# Redesigning a minibinder for BtuD

Our target is BtuD, the ATP-binding protein of the vitamin B12 ABC transporter from Vibrio.

Target sequence: MITVKDLAVDHRLLPCSFHIDAGEVLHLLGPNGSGKSTLIAALAGDISYQGKIKMGGKLLNETTLIEQAELRSYLQQSGRPTFNVPVFKYLQVSVPKWVNQASDVFTAVFTHLTEQFELKDKLHKPISHLSGGEWQRVRIVATCLQIWPEYNPHAKFVLFDEPAAALDIRFDSKFHQLAKHLADMGLTVIIANHDLNRSLHHADRVMLLSNGVLKYSGLPSEALTEERVKEVYQTSVVLHDLGKNRLFVFD

Starting minibinder, 63 residues: MTKILGYEFTDKETEEFLDFLIENGYSYSMVQIILAVMEGKSLEEHKEEVEKVIEEFLESKKK

Folding the sequences together gives this model.
């Protein structure tokens, strides 16, 4: 549960107010430079901001770094690794220290995530040797291991900044299934992405940003209209109704 | 070769450093700060703490 009032960051994000419920998947949408990464970094506690961010009634700027590290994890939009260790070591250090990594609970979660993202045969490879897609899958798993609710009772939310950008379509689908599962376990899941069609099907709520302004928010079916998408992305688009599913088609 | 706050680590030394962190009881939040620094984030308010941990690691290798 997150409450945001008059959140602003320099000229990059103008004052915005909203709330996000626990157990929901929120997608932040908008073109590059619209303020998505700035908003998500502020929610993560990574940058200075004006206004107030409350989590369960406590102000974010009154939480310690220790408390933040147990409450949330944050996958930044990032490039290639700047250091080199085996994949298993990178994953191991991402797990909370007080977790018994030999336990059945942890072993089951680790096995599940590494199999789901097809990393089992990569565990002994150096991270510098991974493809961009493999590295992104490792980062997604590491991000989840930090806050997995079955062994982290402090976990409240997880933030992903464009997590699917380096993924092929199969792993993109697996990521969104994972995001739903994290939300079903009670986490607040916040995803900055640019794929409107994924948001139509996977988001519980969306927020559309343009030029540092939160323009529209709500349920995907209500917030994502042809008119609003044309306005925010400044391009031709048609929204097709395919029965249970809706699809944006761009020229 | 990895640089952490100006200290240069070979790939083997980086792996040994992560082993050191796991084995020597550092808090989970300290490990996450160190990972962020290793990934290139500037966490100026924690620079001295991270440097102290690196120095403890380097001393441990002399023994």

Every structure and binding outcome here is a computational prediction, and none comes from a laboratory measurement.

## Trial 1: Lys41→Arg

We begin in a loop of the binder, replacing Lys41 with arginine. The starting design cannot be placed reliably on the target, so the lysine has no contacts we can trust.

The variant is predicted to bind better, and it becomes our baseline, the best design so far and the one we build on. Arg41 forms a salt bridge with the target's Asp46, rests against Tyr74 and Gln76, and hydrogen-bonds to Gln76. Arginine's broad, flat guanidinium group probably combines these roles more easily than lysine's small amino group.

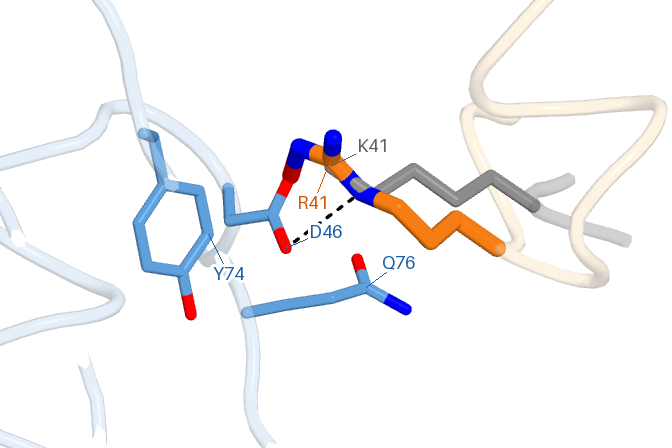
Lys41→Arg, with the old side chain in gray, the new one in orange, and target residues Asp46, Tyr74 and Gln76 in blue. Here and below, any dashes link polar atoms that lie close in one sampled model; the text counts only contacts that most of the models share.

## Trial 2: Leu43→Asn

A little further along the loop, binder Leu43 only grazes the target's Asp46. We make it asparagine.

The change is predicted to be harmless but brings no gain, so we keep leucine. Asn43 finds no lasting partner, which suggests that this position contributes little in the current design.

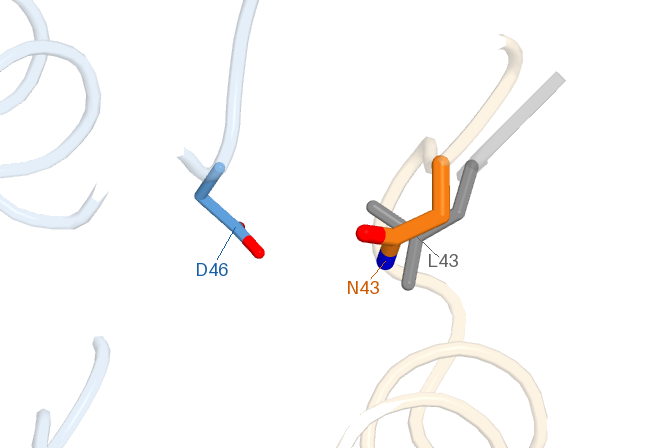
Leu43→Asn, shown with the target's Asp46.

## Trial 3: Leu18→Asn

Now we try the same substitution in the binder's first helix, where Leu18 sits against the target's Val85, Lys89 and Val93.

Computed binding goes down sharply, and we discard the change. The binder no longer has a reliable placement. The valines and the hydrocarbon stretch of the lysine offer a nonpolar surface, and a short, polar amide is probably a poor partner for it.

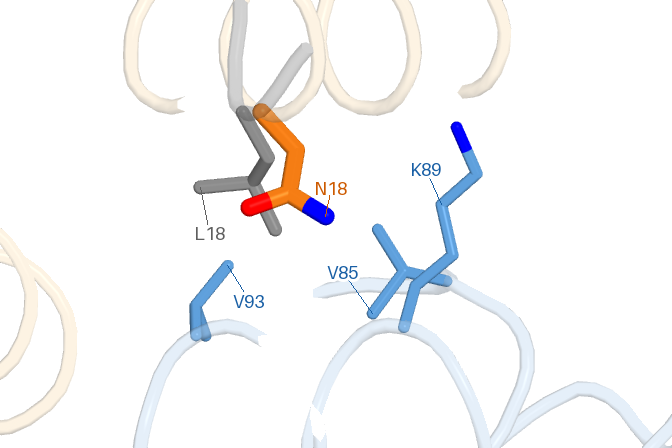
Leu18→Asn beside target residues Val85, Lys89 and Val93.

## Trial 4: Leu18→Phe + Glu39→Met

This time Leu18, on that same surface, becomes phenylalanine. In the binder's second helix, Glu39, which touches the target's Phe83 and hydrogen-bonds to Tyr90, becomes methionine.

Predicted binding stays about level, and the baseline stands. Phe18 keeps leucine's partners and adds target Phe83, while binder Thr14 loses touch with that ring. Met39 meets the target's Phe83 and Trp135 but lacks the hydrogen bond. Both changes could be neutral, or their effects could cancel.

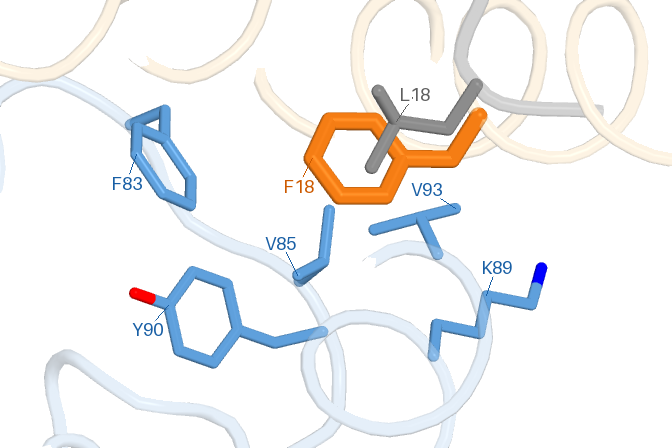
Leu18→Phe among target residues Phe83, Val85, Lys89, Tyr90 and Val93.

## Trial 5: Glu39→Lys

What happens if we reverse the charge of binder Glu39, which lies against target Phe83 and hydrogen-bonds to Tyr90?

Lysine is predicted to be very harmful, so glutamate stays. We get no dependable complex to inspect. Losing the hydrogen bond seems an incomplete explanation, since the methionine variant loses it too. A positive charge may simply be unwelcome here.

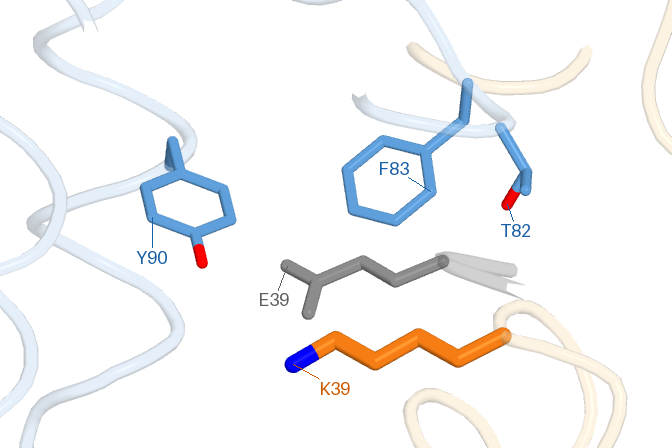
Glu39→Lys with the target's Thr82, Phe83 and Tyr90.

## Trial 6: Leu18→Phe + Tyr28→Phe

We again put phenylalanine in place of Leu18, which touches target Val85, Lys89 and Val93, and we also remove the hydroxyl from Tyr28 in the binder's second helix. That tyrosine contacts the target's Ala69, Ser94, Val95, Pro96 and Gln146, with hydrogen bonds to Gln146 and the Ser94 backbone.

The modelled interface improves, and both changes enter the baseline. Phe18 adds target Phe83 and Tyr90 to its partners, as binder Thr14 leaves Phe83. Phe28 gives up the hydrogen bonds but stays against target Ala69, Val95, Pro96 and Gln146. Broader aromatic packing may help, as may having no hydroxyl to strip of water, but we cannot credit either change alone.

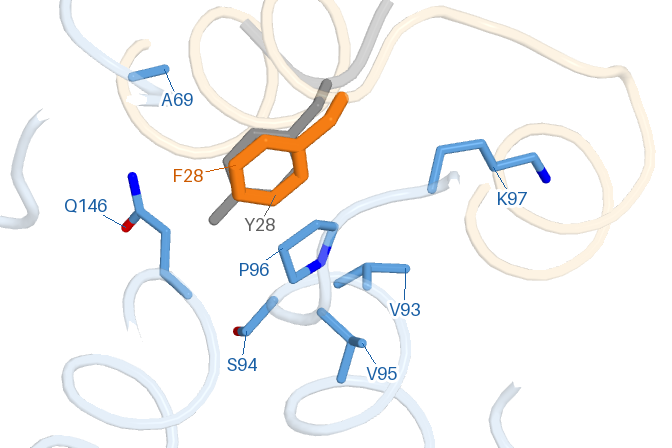
Tyr28→Phe with target residues including Ala69, Ser94, Val95, Pro96 and Gln146.

## Trial 7: Gln32→Met

One helical turn onward, binder Gln32 leans on the target's Ala69 and Gln146. We replace it with methionine.

Computed binding goes up by a wide margin, giving us a new baseline. Yet Met32 only brushes target Val93, Ser94 and Gln146. Elsewhere, binder Thr14 regains target Phe83, binder Leu35 trades target Val93 for Phe83, and binder Asn24 makes a backbone hydrogen bond to target Lys97. Methionine's own contacts do not explain so large a gain. Perhaps removing the polar amide lets the whole binder settle differently.

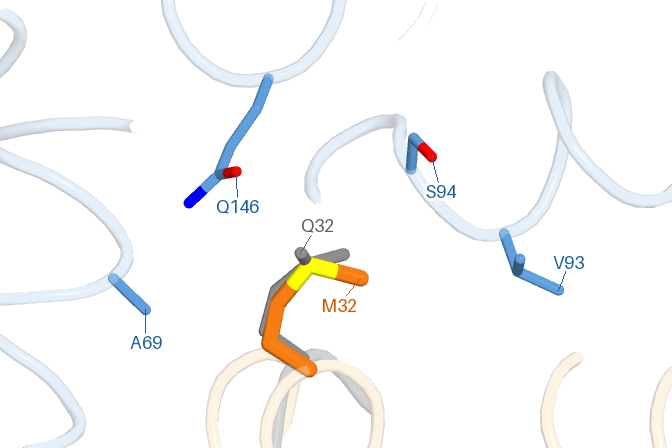
Gln32→Met near target residues Ala69, Val93, Ser94 and Gln146.

## Trial 8: Ser29→Gly

Near the start of the same helix, binder Ser29 touches the target's Leu65 and Ile66. Glycine removes its side chain altogether.

This is expected to help, and we carry it forward. Gly29 makes only faint contact with target Ile66 and Ala69. Binder Met32 now reaches target Ala69 and binder Leu43 reaches target Leu65, although binder Ile22 leaves target Val93. The smaller residue plausibly lets nearby surfaces approach more closely.

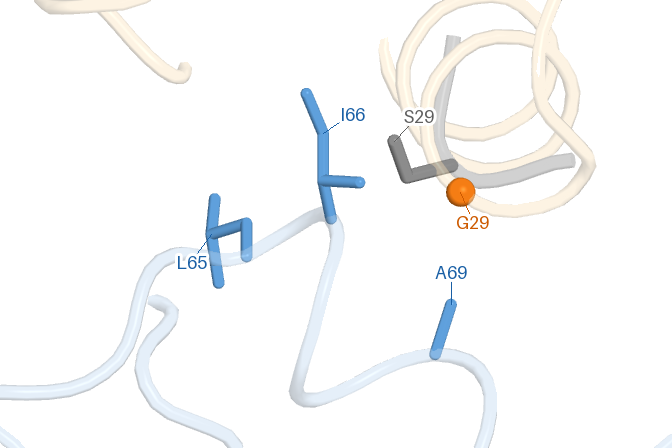
Ser29→Gly beside the target's Leu65, Ile66 and Ala69.

## Trial 9: Phe28→Trp + Ile33→Leu

Binder Phe28 now lies along target Ser94 through Lys97 and against Gln146. We enlarge it to tryptophan, and we also swap binder Ile33, which rests on target Leu65 and Ile66, for leucine.

The pair is predicted to bind worse, so neither change is kept. Trp28 exchanges target Ser94 for Ala69, and Leu33 retains only Leu65. Binder Thr14 and Leu43 lose their contacts with target Phe83 and Leu65, while binder Ile22 recovers target Val93. Either new shape could be disturbing the fit.

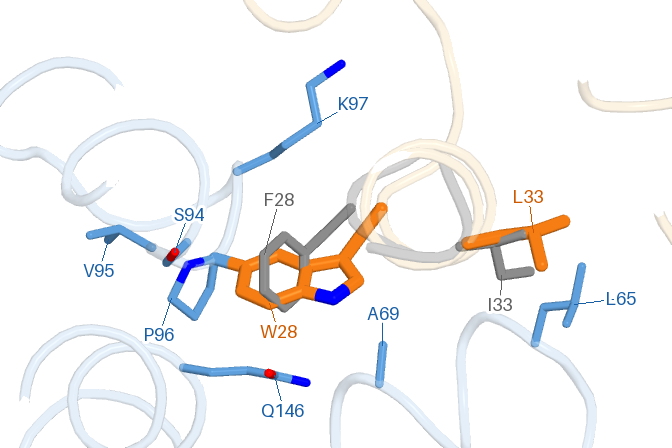
Phe28→Trp + Ile33→Leu with target residues Leu65, Ala69, Ser94 through Lys97, and Gln146.

## Trial 10: Phe28→Trp

Let's take the tryptophan alone, replacing the binder ring that lies against target Ser94 through Lys97 and Gln146.

The modelled interface deteriorates, and Phe28 remains. Trp28 loses target Ser94 but adds Ala69, Glu70, Trp98 and a hydrogen bond to the Val95 backbone. Binder Glu15 even gains a salt bridge with target Lys89, though binder Thr14 again loses target Phe83. The bulkier ring may shift the binder unfavorably, so added contacts need not mean a better fit.

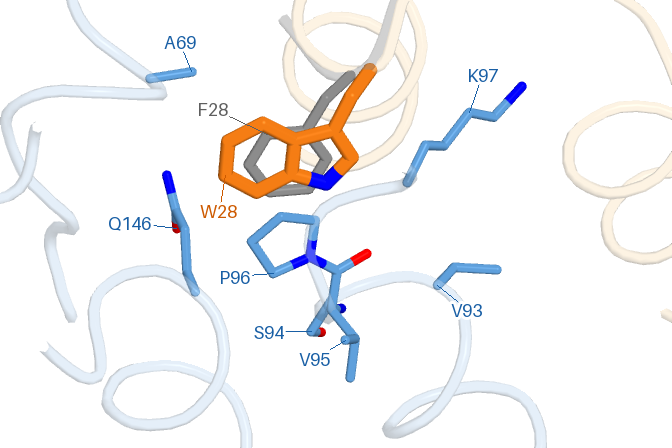
Phe28→Trp with target residues including Ala69, Val95, Pro96, Lys97 and Gln146.

## Trial 11: Glu39→Phe

We return to binder Glu39, which rests against target Phe83 and Tyr90 and hydrogen-bonds to the latter. Here it becomes phenylalanine.

The change is expected to hurt, and we leave it behind. Phe39 touches the target's Pro81, Phe83, Tyr90 and Trp135, without the hydrogen bond. Binder Thr14, Met32 and Leu35 lose target Phe83, Ser94 and Tyr90, respectively. A rigid ring may unsettle the surrounding packing more than flexible methionine does.

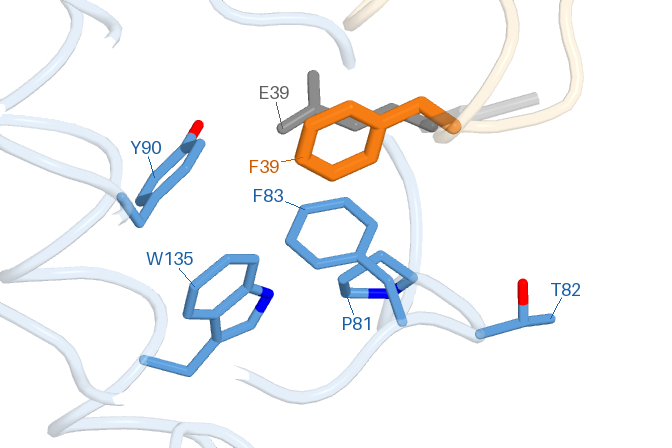
Glu39→Phe among target residues Pro81, Thr82, Phe83, Tyr90 and Trp135.

## Trial 12: Gly25→Pro

In the loop between the binder's first and second helices, Gly25 just reaches target Lys97. We substitute the much stiffer proline.

Computed binding hardly moves, and the baseline is unchanged. Pro25 makes the same glancing contact, so the loop apparently accepts the restraint without profiting from it.

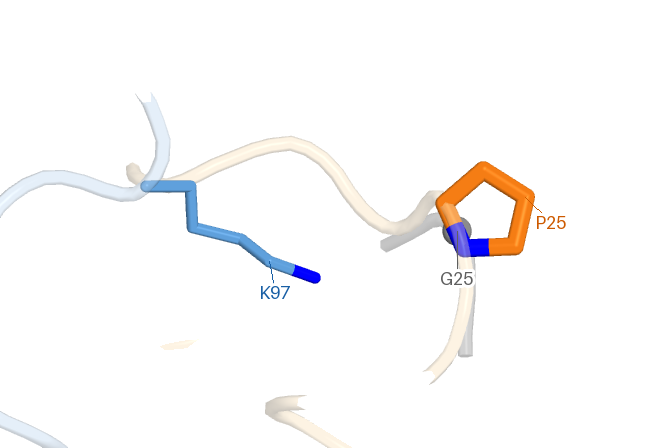
Gly25→Pro near the target's Lys97.

## Trial 13: Ser27→Pro

In the same binder loop, Ser27 lightly touches target Ile66. We try proline here as well.

This is predicted to be harmless, with no clear benefit, so serine stays. Pro27 sits more fully against Ile66, but that extra nonpolar contact seems too small to matter.

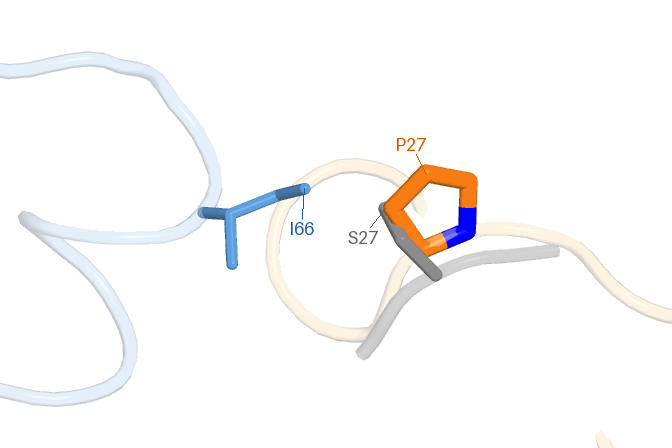
Ser27→Pro beside the target's Ile66.

## Trial 14: Ile33→Leu + Arg41→Tyr

Binder Ile33, against target Leu65 and Ile66, becomes leucine, and binder Arg41 becomes tyrosine. The arginine pairs with target Asp46 and contacts Tyr74 and Gln76, but it also lies near the positive charge of target Arg72.

Together the changes are predicted to be harmful, and we adopt neither. Leu33 only skims its partners. Tyr41 touches target Asp46, Tyr74 and Gln76, hydrogen-bonding to the backbones of Tyr74 and Gln76, but the salt bridge is gone. Binder Ser42 gains a backbone hydrogen bond to Asp46, and binder Thr2 replaces Met38 in bonding to target Thr82. The lost charge pair, looser packing at position 33, or both could be responsible.

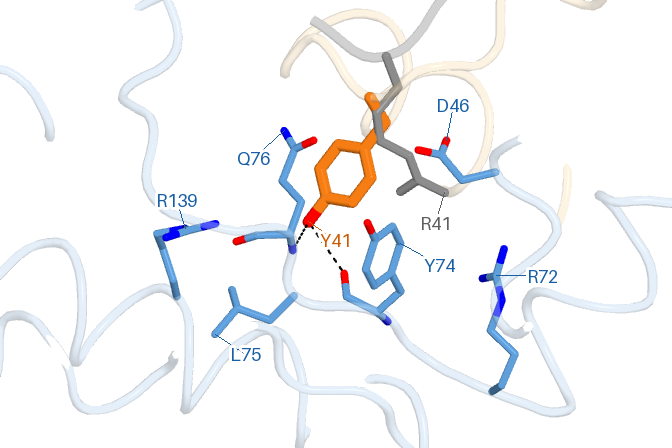
Arg41→Tyr with target residues including Asp46, Arg72, Tyr74 and Gln76.

## Trial 15: Asn24→Gly

Binder Asn24, in a loop, hydrogen-bonds through its backbone to target Lys97. We trim it to glycine.

The variant is predicted to bind about as well, and we retain the baseline. The hydrogen bond survives, and binder Ile22 picks up target Val93. The side chain is probably dispensable because the backbone makes the contact.

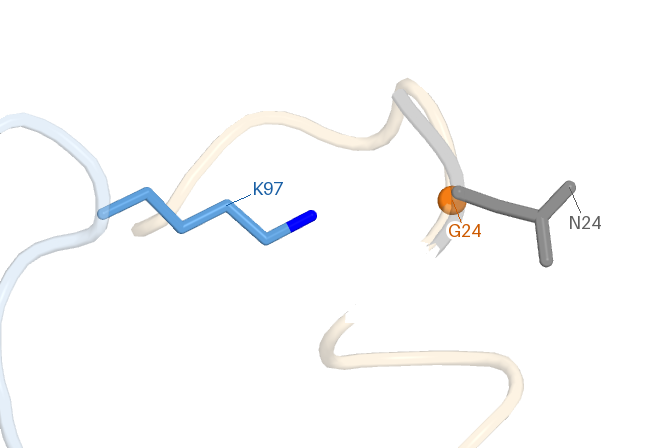
Asn24→Gly with the target's Lys97.

## Trial 16: Glu15→Asp

On the binder's first helix, Glu15 lies against target Pro86 and Lys89. Aspartate keeps its charge on a shorter side chain.

The modelled interface is about as good as before, so glutamate stays. Asp15 forms a salt bridge with Lys89 but no longer reaches Pro86, and these effects may offset each other.

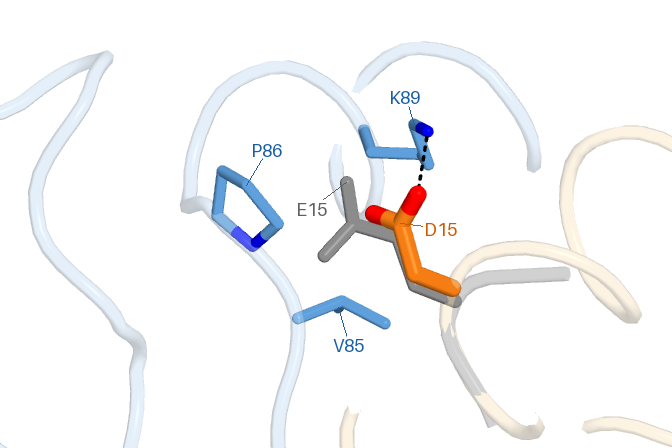
Glu15→Asp beside target residues Val85, Pro86 and Lys89.

## Trial 17: Glu39→Tyr + Leu43→Asn

Binder Glu39, which contacts target Phe83 and hydrogen-bonds to Tyr90, becomes tyrosine. Binder Leu43, now resting on target Leu65, becomes asparagine.

Computed binding goes down, and the baseline holds. Tyr39 abandons glutamate's partners for target Gly79, Pro81 and Trp135, with a hydrogen bond to Arg139. Asn43 scarcely reaches Leu65. Binder Thr14 and Leu35 both lose target Phe83, and Leu35 also loses Tyr90. This resembles the disruption with Phe39, but asparagine may share the blame, since its earlier neutral result predates the Leu65 contact.

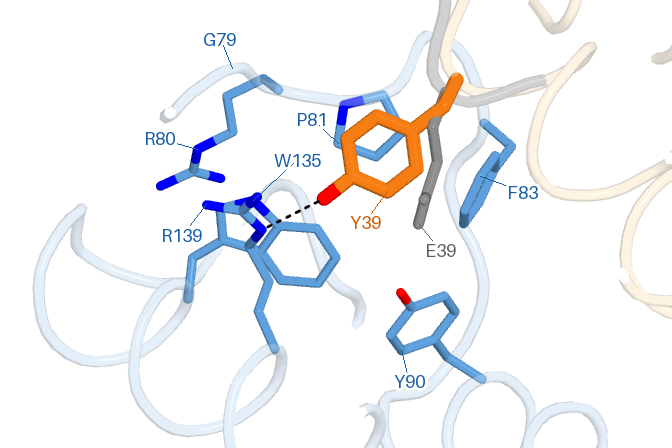
Glu39→Tyr with target residues including Pro81, Phe83, Tyr90, Trp135 and Arg139.

## The resulting design

Our best design carries Leu18→Phe + Tyr28→Phe + Ser29→Gly + Gln32→Met + Lys41→Arg. It is predicted to bind far better than the start, and its interface is modelled with confidence.

Final sequence: MTKILGYEFTDKETEEFFDFLIENGYSFGMVMIILAVMEGRSLEEHKEEVEKVIEEFLESKKK

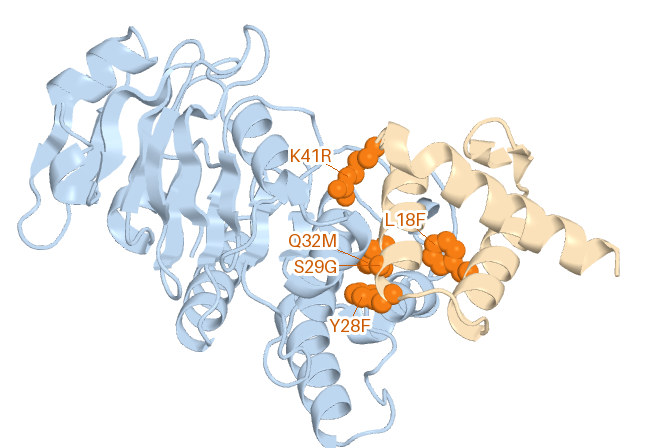
The whole final complex, with the target in pale blue, the binder in pale orange, and side chains that differ from the start as orange spheres.

## What this target wants from a binder

The predictions favor nonpolar cover over the target's Phe83, Val85, Tyr90 and Val93. Binder Phe18 supplies much of it, with Thr2, Thr14, Leu35 and Met38 also gathered around Phe83. On the binder's second helix, they favor phenylalanine at 28 against target Ser94 through Lys97, tiny glycine at 29 and methionine at 32. Isoleucine is the safer choice at 33, against target Leu65 and Ile66, although leucine is never tried there alone.

Around that packing, the favored polar contacts join binder Arg41 to target Asp46 and binder Glu39 to target Tyr90. The model also pairs binder Asp19 with target Lys89 and binder Asp11 with target Asn84, though no trial tests these. Target Lys97 is held by the binder's backbone, and binder positions 24, 25 and 27 tolerate the substitutions we try.

Above all, the predictions advise against a small polar residue such as asparagine at binder position 18 and a positive one such as lysine at 39. They also disfavor tryptophan at 28 and aromatic rings at 39, where new local contacts come with lost packing around the target's Phe83.